Designing a minibinder for bacterial 3-oxoacyl-[acyl-carrier-protein] reductase

Target sequence: MCAHNWGRIVNITSVAGVMGGYGQTSYGAAKAGLISLAKSVAIEGARFGITANAVLVGIANTDAYLGLPEAVRQRVEKRTAFNRPAEPQDIANAVAYLVSDEAQYMTGAVINMLGGLDLFLF

Starting binder, 91 residues: SRLRRVRPAPLDADRRRLEPAGVPSDRGHAVVTRDDPLLLVLLELLRVGEDRQGLAQIVAWRDGDRTRIVVIVIAVTGDRVRATAVEIEVS

All structures and effects on binding here are computed predictions, not measurements.

The starting binder is the parent sequence until a design improves on it. In its first helix, Leu39 grazes target Gln89 and Ala92, and Leu42 rests on target Ile91 and Ala92. On its strands, Leu55 meets target Leu34 and Thr67 meets target Trp6. Would a design with Leu39Gln, Leu42Gln, Leu55Ile and Thr67Ile outcompete the parent sequence?

Prediction: No, plausibly it would lose. No reliable bound arrangement emerges. Polar glutamine may suit the greasy site around binder position 42 poorly, though no substitution is isolated.

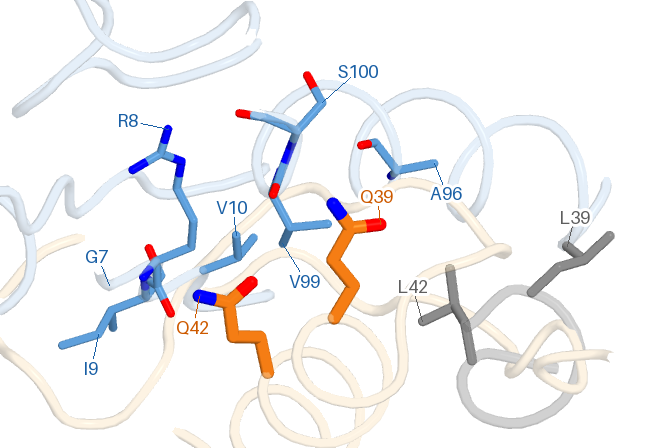
Leu42Gln and Leu39Gln overlaid on the parent pose near target Ala96 and Val99, with old side chains gray, new ones orange and target residues blue. The close-ups each come from a single predicted structure, whose polar contacts are dashed; some don't hold up in repeat predictions, and the text doesn't count them.

Binder loop residue Arg52 brushes target Ala16. Would you expect Arg52Glu to loosen the binder's hold?

Prediction: No, the hold is essentially unchanged. Glutamate finds no lasting partner, so charge here probably matters little.

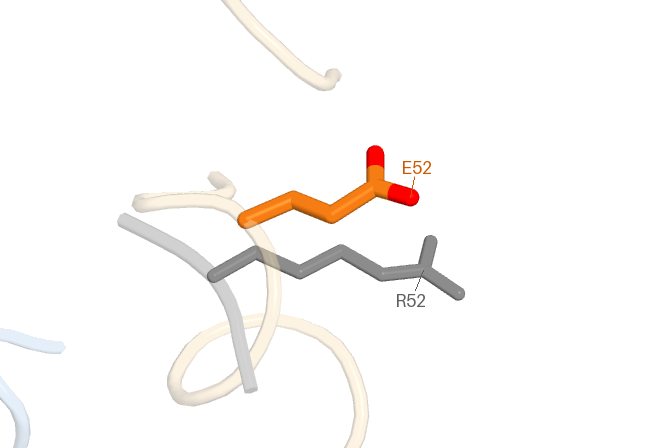
Arg52Glu, with no target residue close enough to draw.

The next design combines Leu39Arg and Leu40Glu in the helix with Glu50Arg and Arg52Leu in the loop. Leu40 has no stable target contact, while Leu39 skims target Gln89 and Ala92, Glu50 target Ala64, and Arg52 target Ala16. True or false: this design binds less tightly than the parent sequence.

Prediction: False; it binds more tightly and becomes the parent sequence. The binder shifts, with Arg39 lying across target Ala92 and Ala96 and hydrogen bonding to target Asn93. Leu52 settles on target Val57 and Ala60, while Glu40 and Arg50 make little or no contact. The new hydrogen bond and nonpolar packing may both contribute.

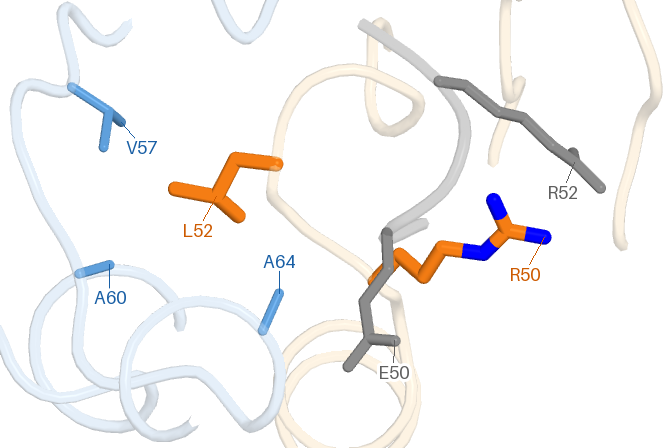
Arg52Leu and Glu50Arg near target Val57, Ala60 and Ala64, with the old binder overlaid on the new pose.

Binder loop residue Asp35 makes no lasting target contact. Would ordering Asp35Arg give you a better binder?

Prediction: No, an equivalent one. Arginine also stays unengaged, which probably explains why reversing the charge does so little.

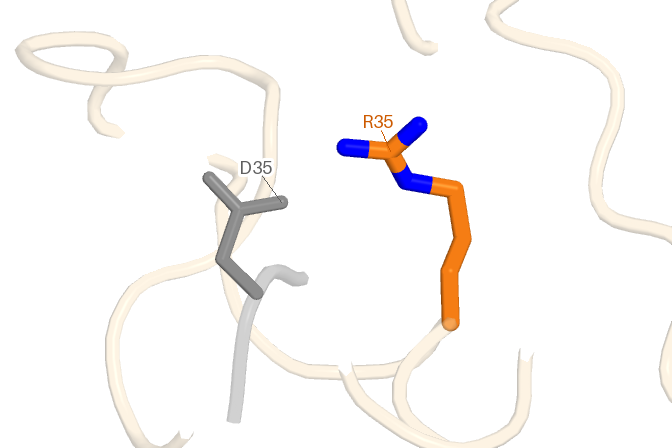
Asp35Arg, with no target residue near enough to show.

Gln53, in the binder loop, leans on target Tyr27. Does Gln53Trp retain less affinity than the parent sequence?

Prediction: No, it retains about the same. Tryptophan keeps that packing and adds a backbone hydrogen bond to target Tyr27, while binder Arg47 gains one with target Asp63. These extra contacts bring no clear benefit.

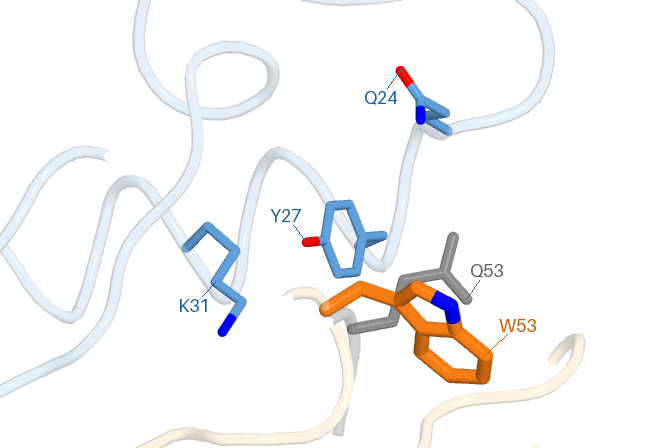
Gln53Trp beside target Gln24, Tyr27 and Lys31.

In the binder, loop residue Asp36 grazes target Ala96, and helix residue Leu43 covers target Pro88, Gln89 and Ala92. Strand residue Arg62 lies on target Trp6 and forms a salt bridge with target Asp101. Is a design with Asp36Asn, Leu43Tyr and Arg62Trp worse at binding?

Prediction: Yes, far worse, with no dependable pose. Tyrosine may crowd the helix contact, and tryptophan cannot form the salt bridge; either could be responsible.

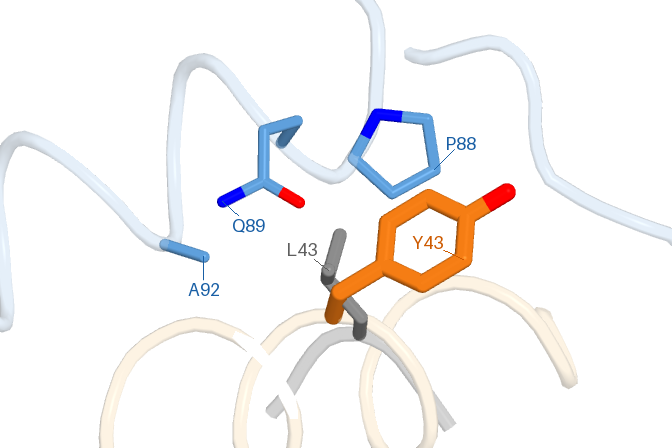
Leu43Tyr by target Pro88, Gln89 and Ala92.

Binder strand residue Ala60 touches target Trp6 and pairs backbones with target Arg8. Arg50 lightly meets target Thr62 and Ala64, while Val76 and Gly78 skim target Ser26. Would Arg50Gln, Ala60Phe, Val76Phe and Gly78Ser together outcompete the parent sequence?

Prediction: No, plausibly they would lose. Phe60 adds packing on target Arg8 and Val99, and Phe76 reaches target Tyr27 and Ala30. However, Gln50 and Ser78 disengage, and binder Ile58 leaves target Val95. The added bulk may disturb the strand's fit.

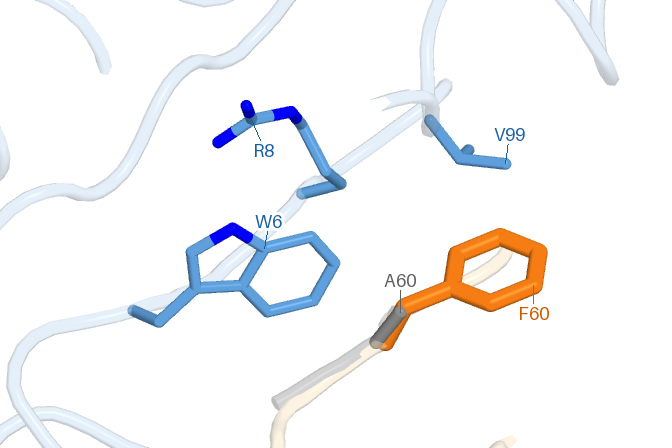
Ala60Phe among target Trp6, Arg8 and Val99.

Binder Arg62 spans target Trp6 and Asp101. Would you expect Arg62Met alone to loosen the hold?

Prediction: Yes, it loosens greatly, and the binder cannot be placed with confidence. Methionine is long and flexible but cannot donate a side-chain hydrogen bond, suggesting that this site beside an aspartate prefers a polar partner.

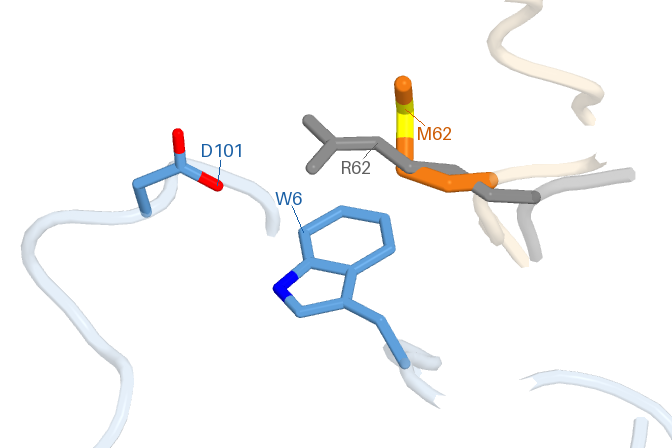
Arg62Met near target Trp6 and Asp101.

Along the binder helix, Leu38 contacts target Val99, Arg39 target Ala92, Asn93 and Ala96, and Leu42 target Ala92 and Val95. Arg62 pairs with target Asp101. True or false: a design with Leu38His, Arg39Ile, Leu42Lys and Arg62Glu binds less tightly.

Prediction: True, much less tightly, and no convincing complex forms. Possible causes include polar groups on a hydrophobic face, the missing hydrogen bond to target Asn93, and glutamate repelling target Asp101.

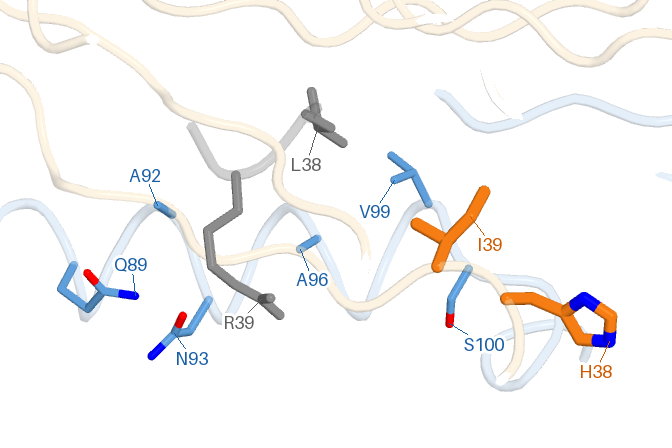
Arg39Ile and Leu38His overlaid on the parent pose near target Ala92, Asn93, Ala96 and Val99.

Binder helix residue Leu46 sits against target Pro88. In the binder loops, Gly64 has no lasting contact and Gly78 brushes target Ser26. Would ordering Leu46Tyr, Gly64Asn and Gly78Leu together give you a better binder?

Prediction: No, a much worse one, with an uncertain pose. Tyrosine may be too large, or the loops may need glycine's backbone freedom.

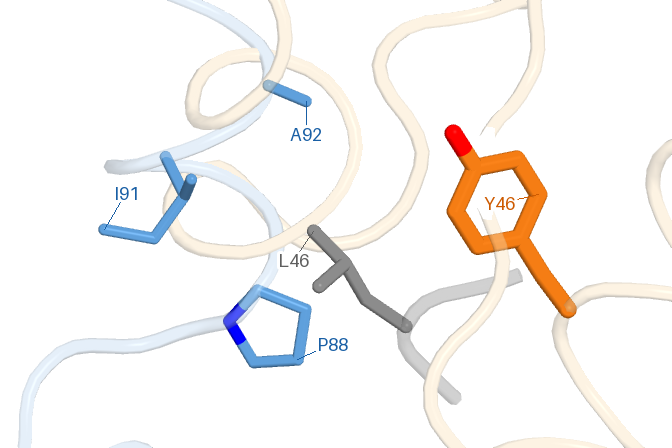
Leu46Tyr overlaid on the parent pose near target Pro88, Ile91 and Ala92.

On the binder strand, Gln57 lies against target Ile9 and hydrogen bonds to target Asn11, and Ala60 meets target Trp6 and Arg8. Gly64 stays clear. Does a design with Gln57Glu, Ala60Val and Gly64Val retain less affinity?

Prediction: Yes, it retains less, and its placement is unreliable. A charge beside target Ile9 could be costly, as could either branched valine.

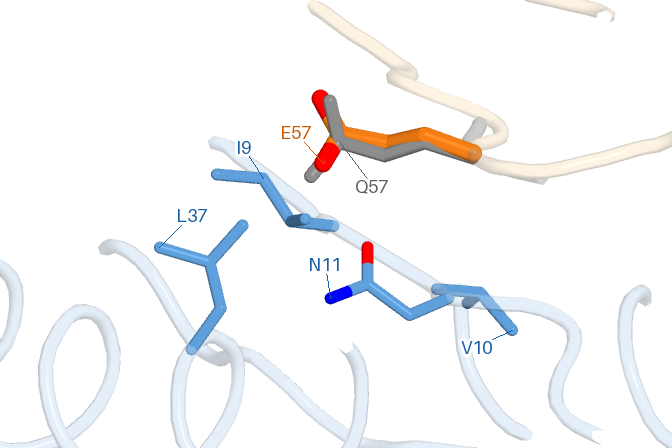
Gln57Glu near target Ile9, Val10, Asn11 and Leu37.

Where the binder helix runs into the loop, Val48 grazes target Asp63, Gly49 target Ala64, and Asp51 target Thr62 and Ala64. Is a design with Val48Ser, Gly49Gln and Asp51Ser worse at binding?

Prediction: No, it is better, and becomes the parent sequence. The new residues make slight contact at most, but binder Arg50 gains a backbone hydrogen bond to target Thr62, and binder Leu43 and Leu46 leave target Pro88. The benefit may come indirectly, from reshaping the loop.

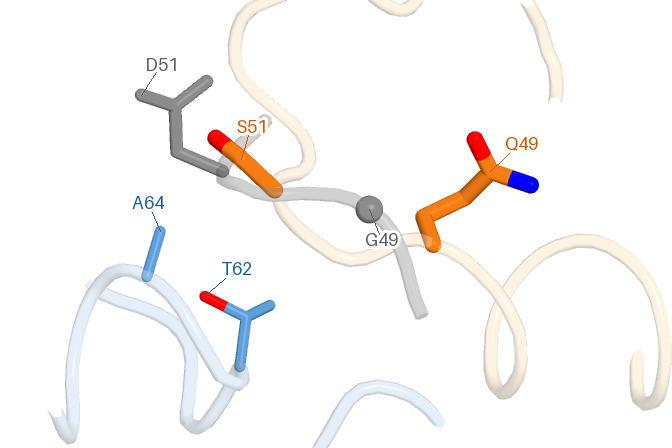
Asp51Ser and Gly49Gln beside target Thr62 and Ala64.

Binder Leu43 now rests on target Gln89 and Ala92. Would Leu43Ala outcompete the parent sequence?

Prediction: Yes, plausibly by a wide margin, and it is carried forward. The binder shifts, placing Ala43 against target Pro88 and Gln89. Binder Leu42 reaches target Ile12, and binder Leu46 reaches target Val15. The smaller side chain probably lets the helix seat its neighboring leucines more deeply.

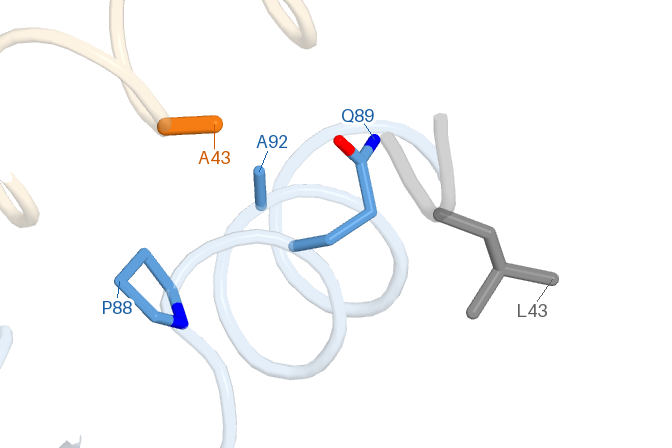
Leu43Ala by target Pro88, Gln89 and Ala92, with the old binder overlaid on the new pose.

Binder Arg39 hydrogen bonds to target Asn93 and lies on target Ala96. Binder Gln49 now touches target Val15 and pairs backbones with target Ala64. Would you expect Arg39Lys with Gln49Asn to loosen the hold?

Prediction: Yes, it loosens sharply. Lys39 keeps the packing but loses the hydrogen bond, and Asn49 gives up both former interactions. Binder Leu38, Leu42 and Leu46 also lose contacts. Although both substitutions are conservative, the shorter side chains may not reach their partners.

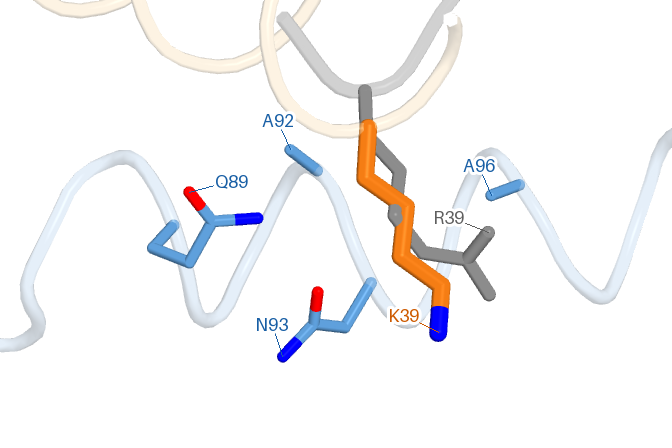
Arg39Lys near target Gln89, Ala92, Asn93 and Ala96.

In the binder helix, Leu38 covers target Ala96 and Val99, and Ser48 skims target Asp63. True or false: Leu38Ile with Ser48Asn binds less tightly.

Prediction: True, far less tightly. Asn48 stays peripheral, but Ile38 disengages, and binder Leu42, Leu46 and Gln49 lose their packing on target Ile12 or Val15. Isoleucine branches closer to the backbone than leucine and may unsettle the helix.

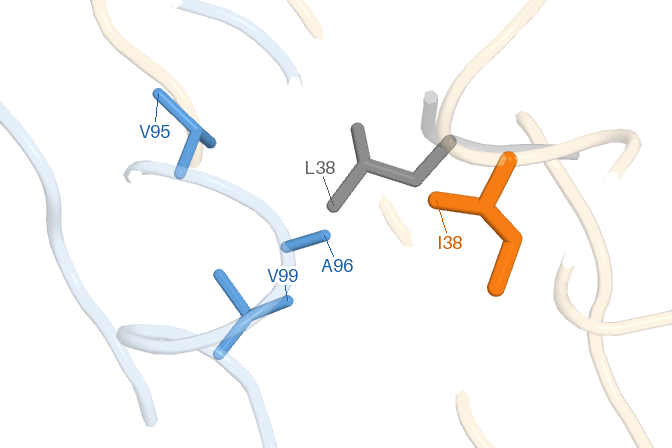
Leu38Ile near target Val95, Ala96 and Val99.

Binder Asp36 brushes target Ala96, Ser51 brushes target Ala16 and Ala64, and Leu52 rests on target Ala64 and Leu68. Gly54, on the binder strand, hydrogen bonds through its backbone to target Val15 and Tyr27. Would ordering Asp36Gly, Ser51Pro, Leu52Trp and Gly54Leu together give you a better binder?

Prediction: No, a worse one. Pro51 packs against target Ala64, but the other three lose contact. The larger residues at 52 and 54 may not fit where the loop enters the strand.

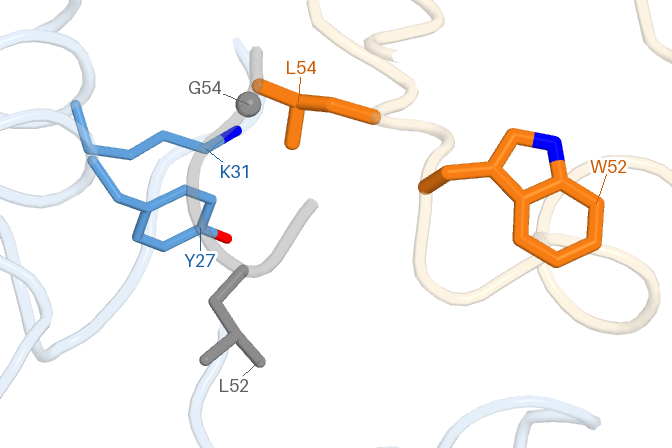
Leu52Trp and Gly54Leu near target Tyr27 and Lys31, with the old binder overlaid on the new pose.

On the binder strands, Leu55 contacts target Thr13 and Leu34, while Ile72 has no stable target partner. Does Leu55Ser with Ile72Thr retain less affinity?

Prediction: No, it holds more, and becomes the parent sequence. Ser55 lightly touches target Ile12 through Val15 and Leu34, Thr72 stays unengaged, and binder Val73 gains target Val15. Reduced bulk may let the strands settle closer, though neither substitution is tested alone.

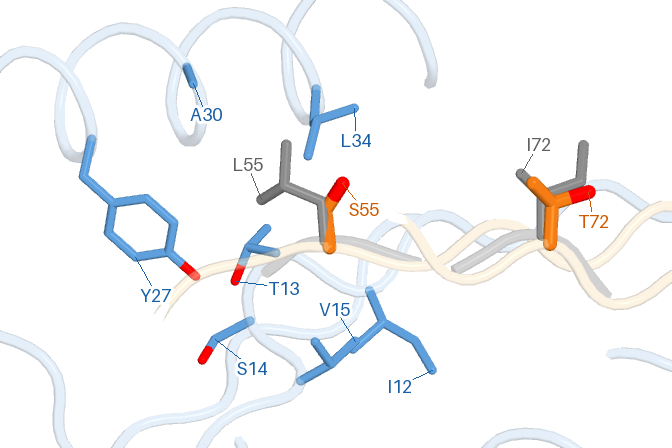
Leu55Ser and Ile72Thr, with target Ile12 through Val15, Tyr27, Ala30 and Leu34.

Binder Ile58 pairs backbones with target Val10 and contacts target Ile12 and Val95. Binder Arg62 meets target Trp6 and Asp101, with a backbone hydrogen bond to target His4. Is Ile58Val with Arg62His worse at binding?

Prediction: No, it is about equivalent. Val58 loses target Ile12 and His62 loses the salt bridge, but their other contacts persist. The salt bridge therefore seems dispensable in this design, perhaps because histidine is still polar and still covers target Trp6.

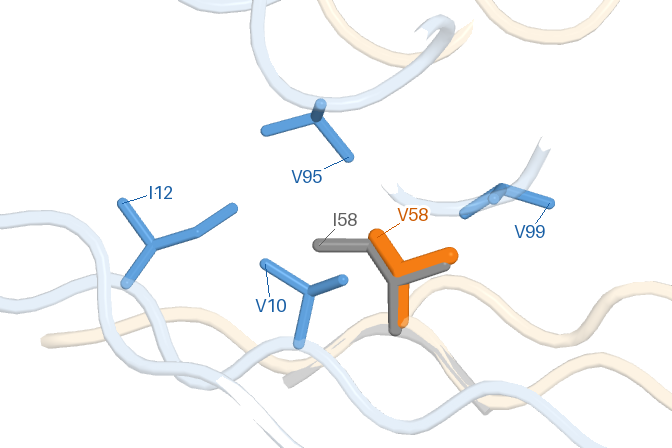
Ile58Val among target Val10, Ile12, Val95 and Val99.

In the binder helix, Leu42 nestles among target Ile12, Ala92 and Val95. Arg47 lies on target Pro88 and holds target Asp63 by both a salt bridge and a backbone hydrogen bond. Would Leu42Tyr with Arg47Val outcompete the parent sequence?

Prediction: No, plausibly it would lose heavily. Tyr42 misses target Ile12, Val47 loses the salt bridge, and binder Leu46, Gln49 and Val73 all leave target Val15. The ring may prop the helix away, and the lost charge may also matter.

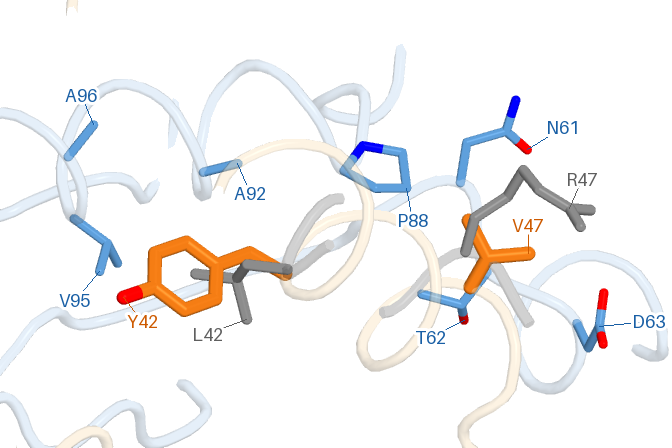
Leu42Tyr and Arg47Val near target Asp63, Pro88, Ala92 and Val95.

The best design overall is predicted to bind far better than the start. It carries Leu39Arg, Leu40Glu, Leu43Ala, Val48Ser, Gly49Gln, Glu50Arg, Asp51Ser, Arg52Leu, Leu55Ser and Ile72Thr.

Final binder: SRLRRVRPAPLDADRRRLEPAGVPSDRGHAVVTRDDPLREVLAELLRSQRSLQGSAQIVAWRDGDRTRIVVTVIAVTGDRVRATAVEIEVS

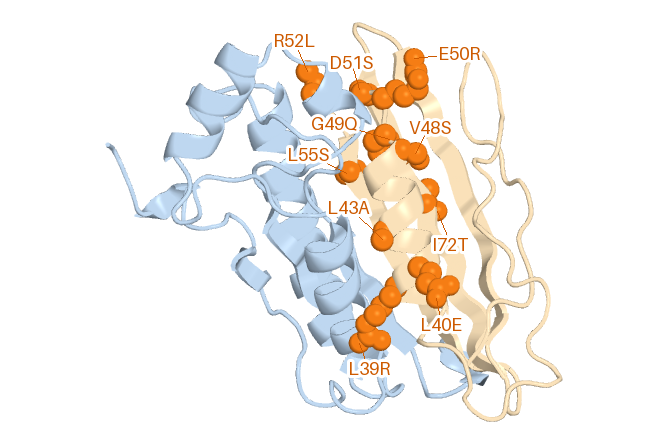
The final complex, with the target pale blue, the binder pale orange and side chains changed from the start as orange spheres.

The predictions favor a binder that pairs a strand with the target's backbone and seats a helix alongside. Binder Gly54, Ala56, Ile58 and Ala60 bond to target Val15, Ile12, Val10 and Arg8, respectively. On the helix, leucines at 38, 42 and 46 cover a hydrophobic surface that includes target Ile12, Val15, Ile91, Val95 and Val99. Alanine at binder position 43 is the best-supported single gain, and a small residue at 55 may help too.

Around that core, the predictions favor binder Arg39 for target Asn93, Arg47 for target Asp63, Gln49 for target Val15 and Ala64, Gln57 for target Asn11, and arginine or possibly histidine at 62 beside target Trp6 and Asp101. They disfavor methionine at 62. More tentatively, since these substitutions come in groups, they disfavor aromatic or polar replacements for the core leucines, isoleucine at 38, lysine at 39, and added bulk at 43, 54 or 60.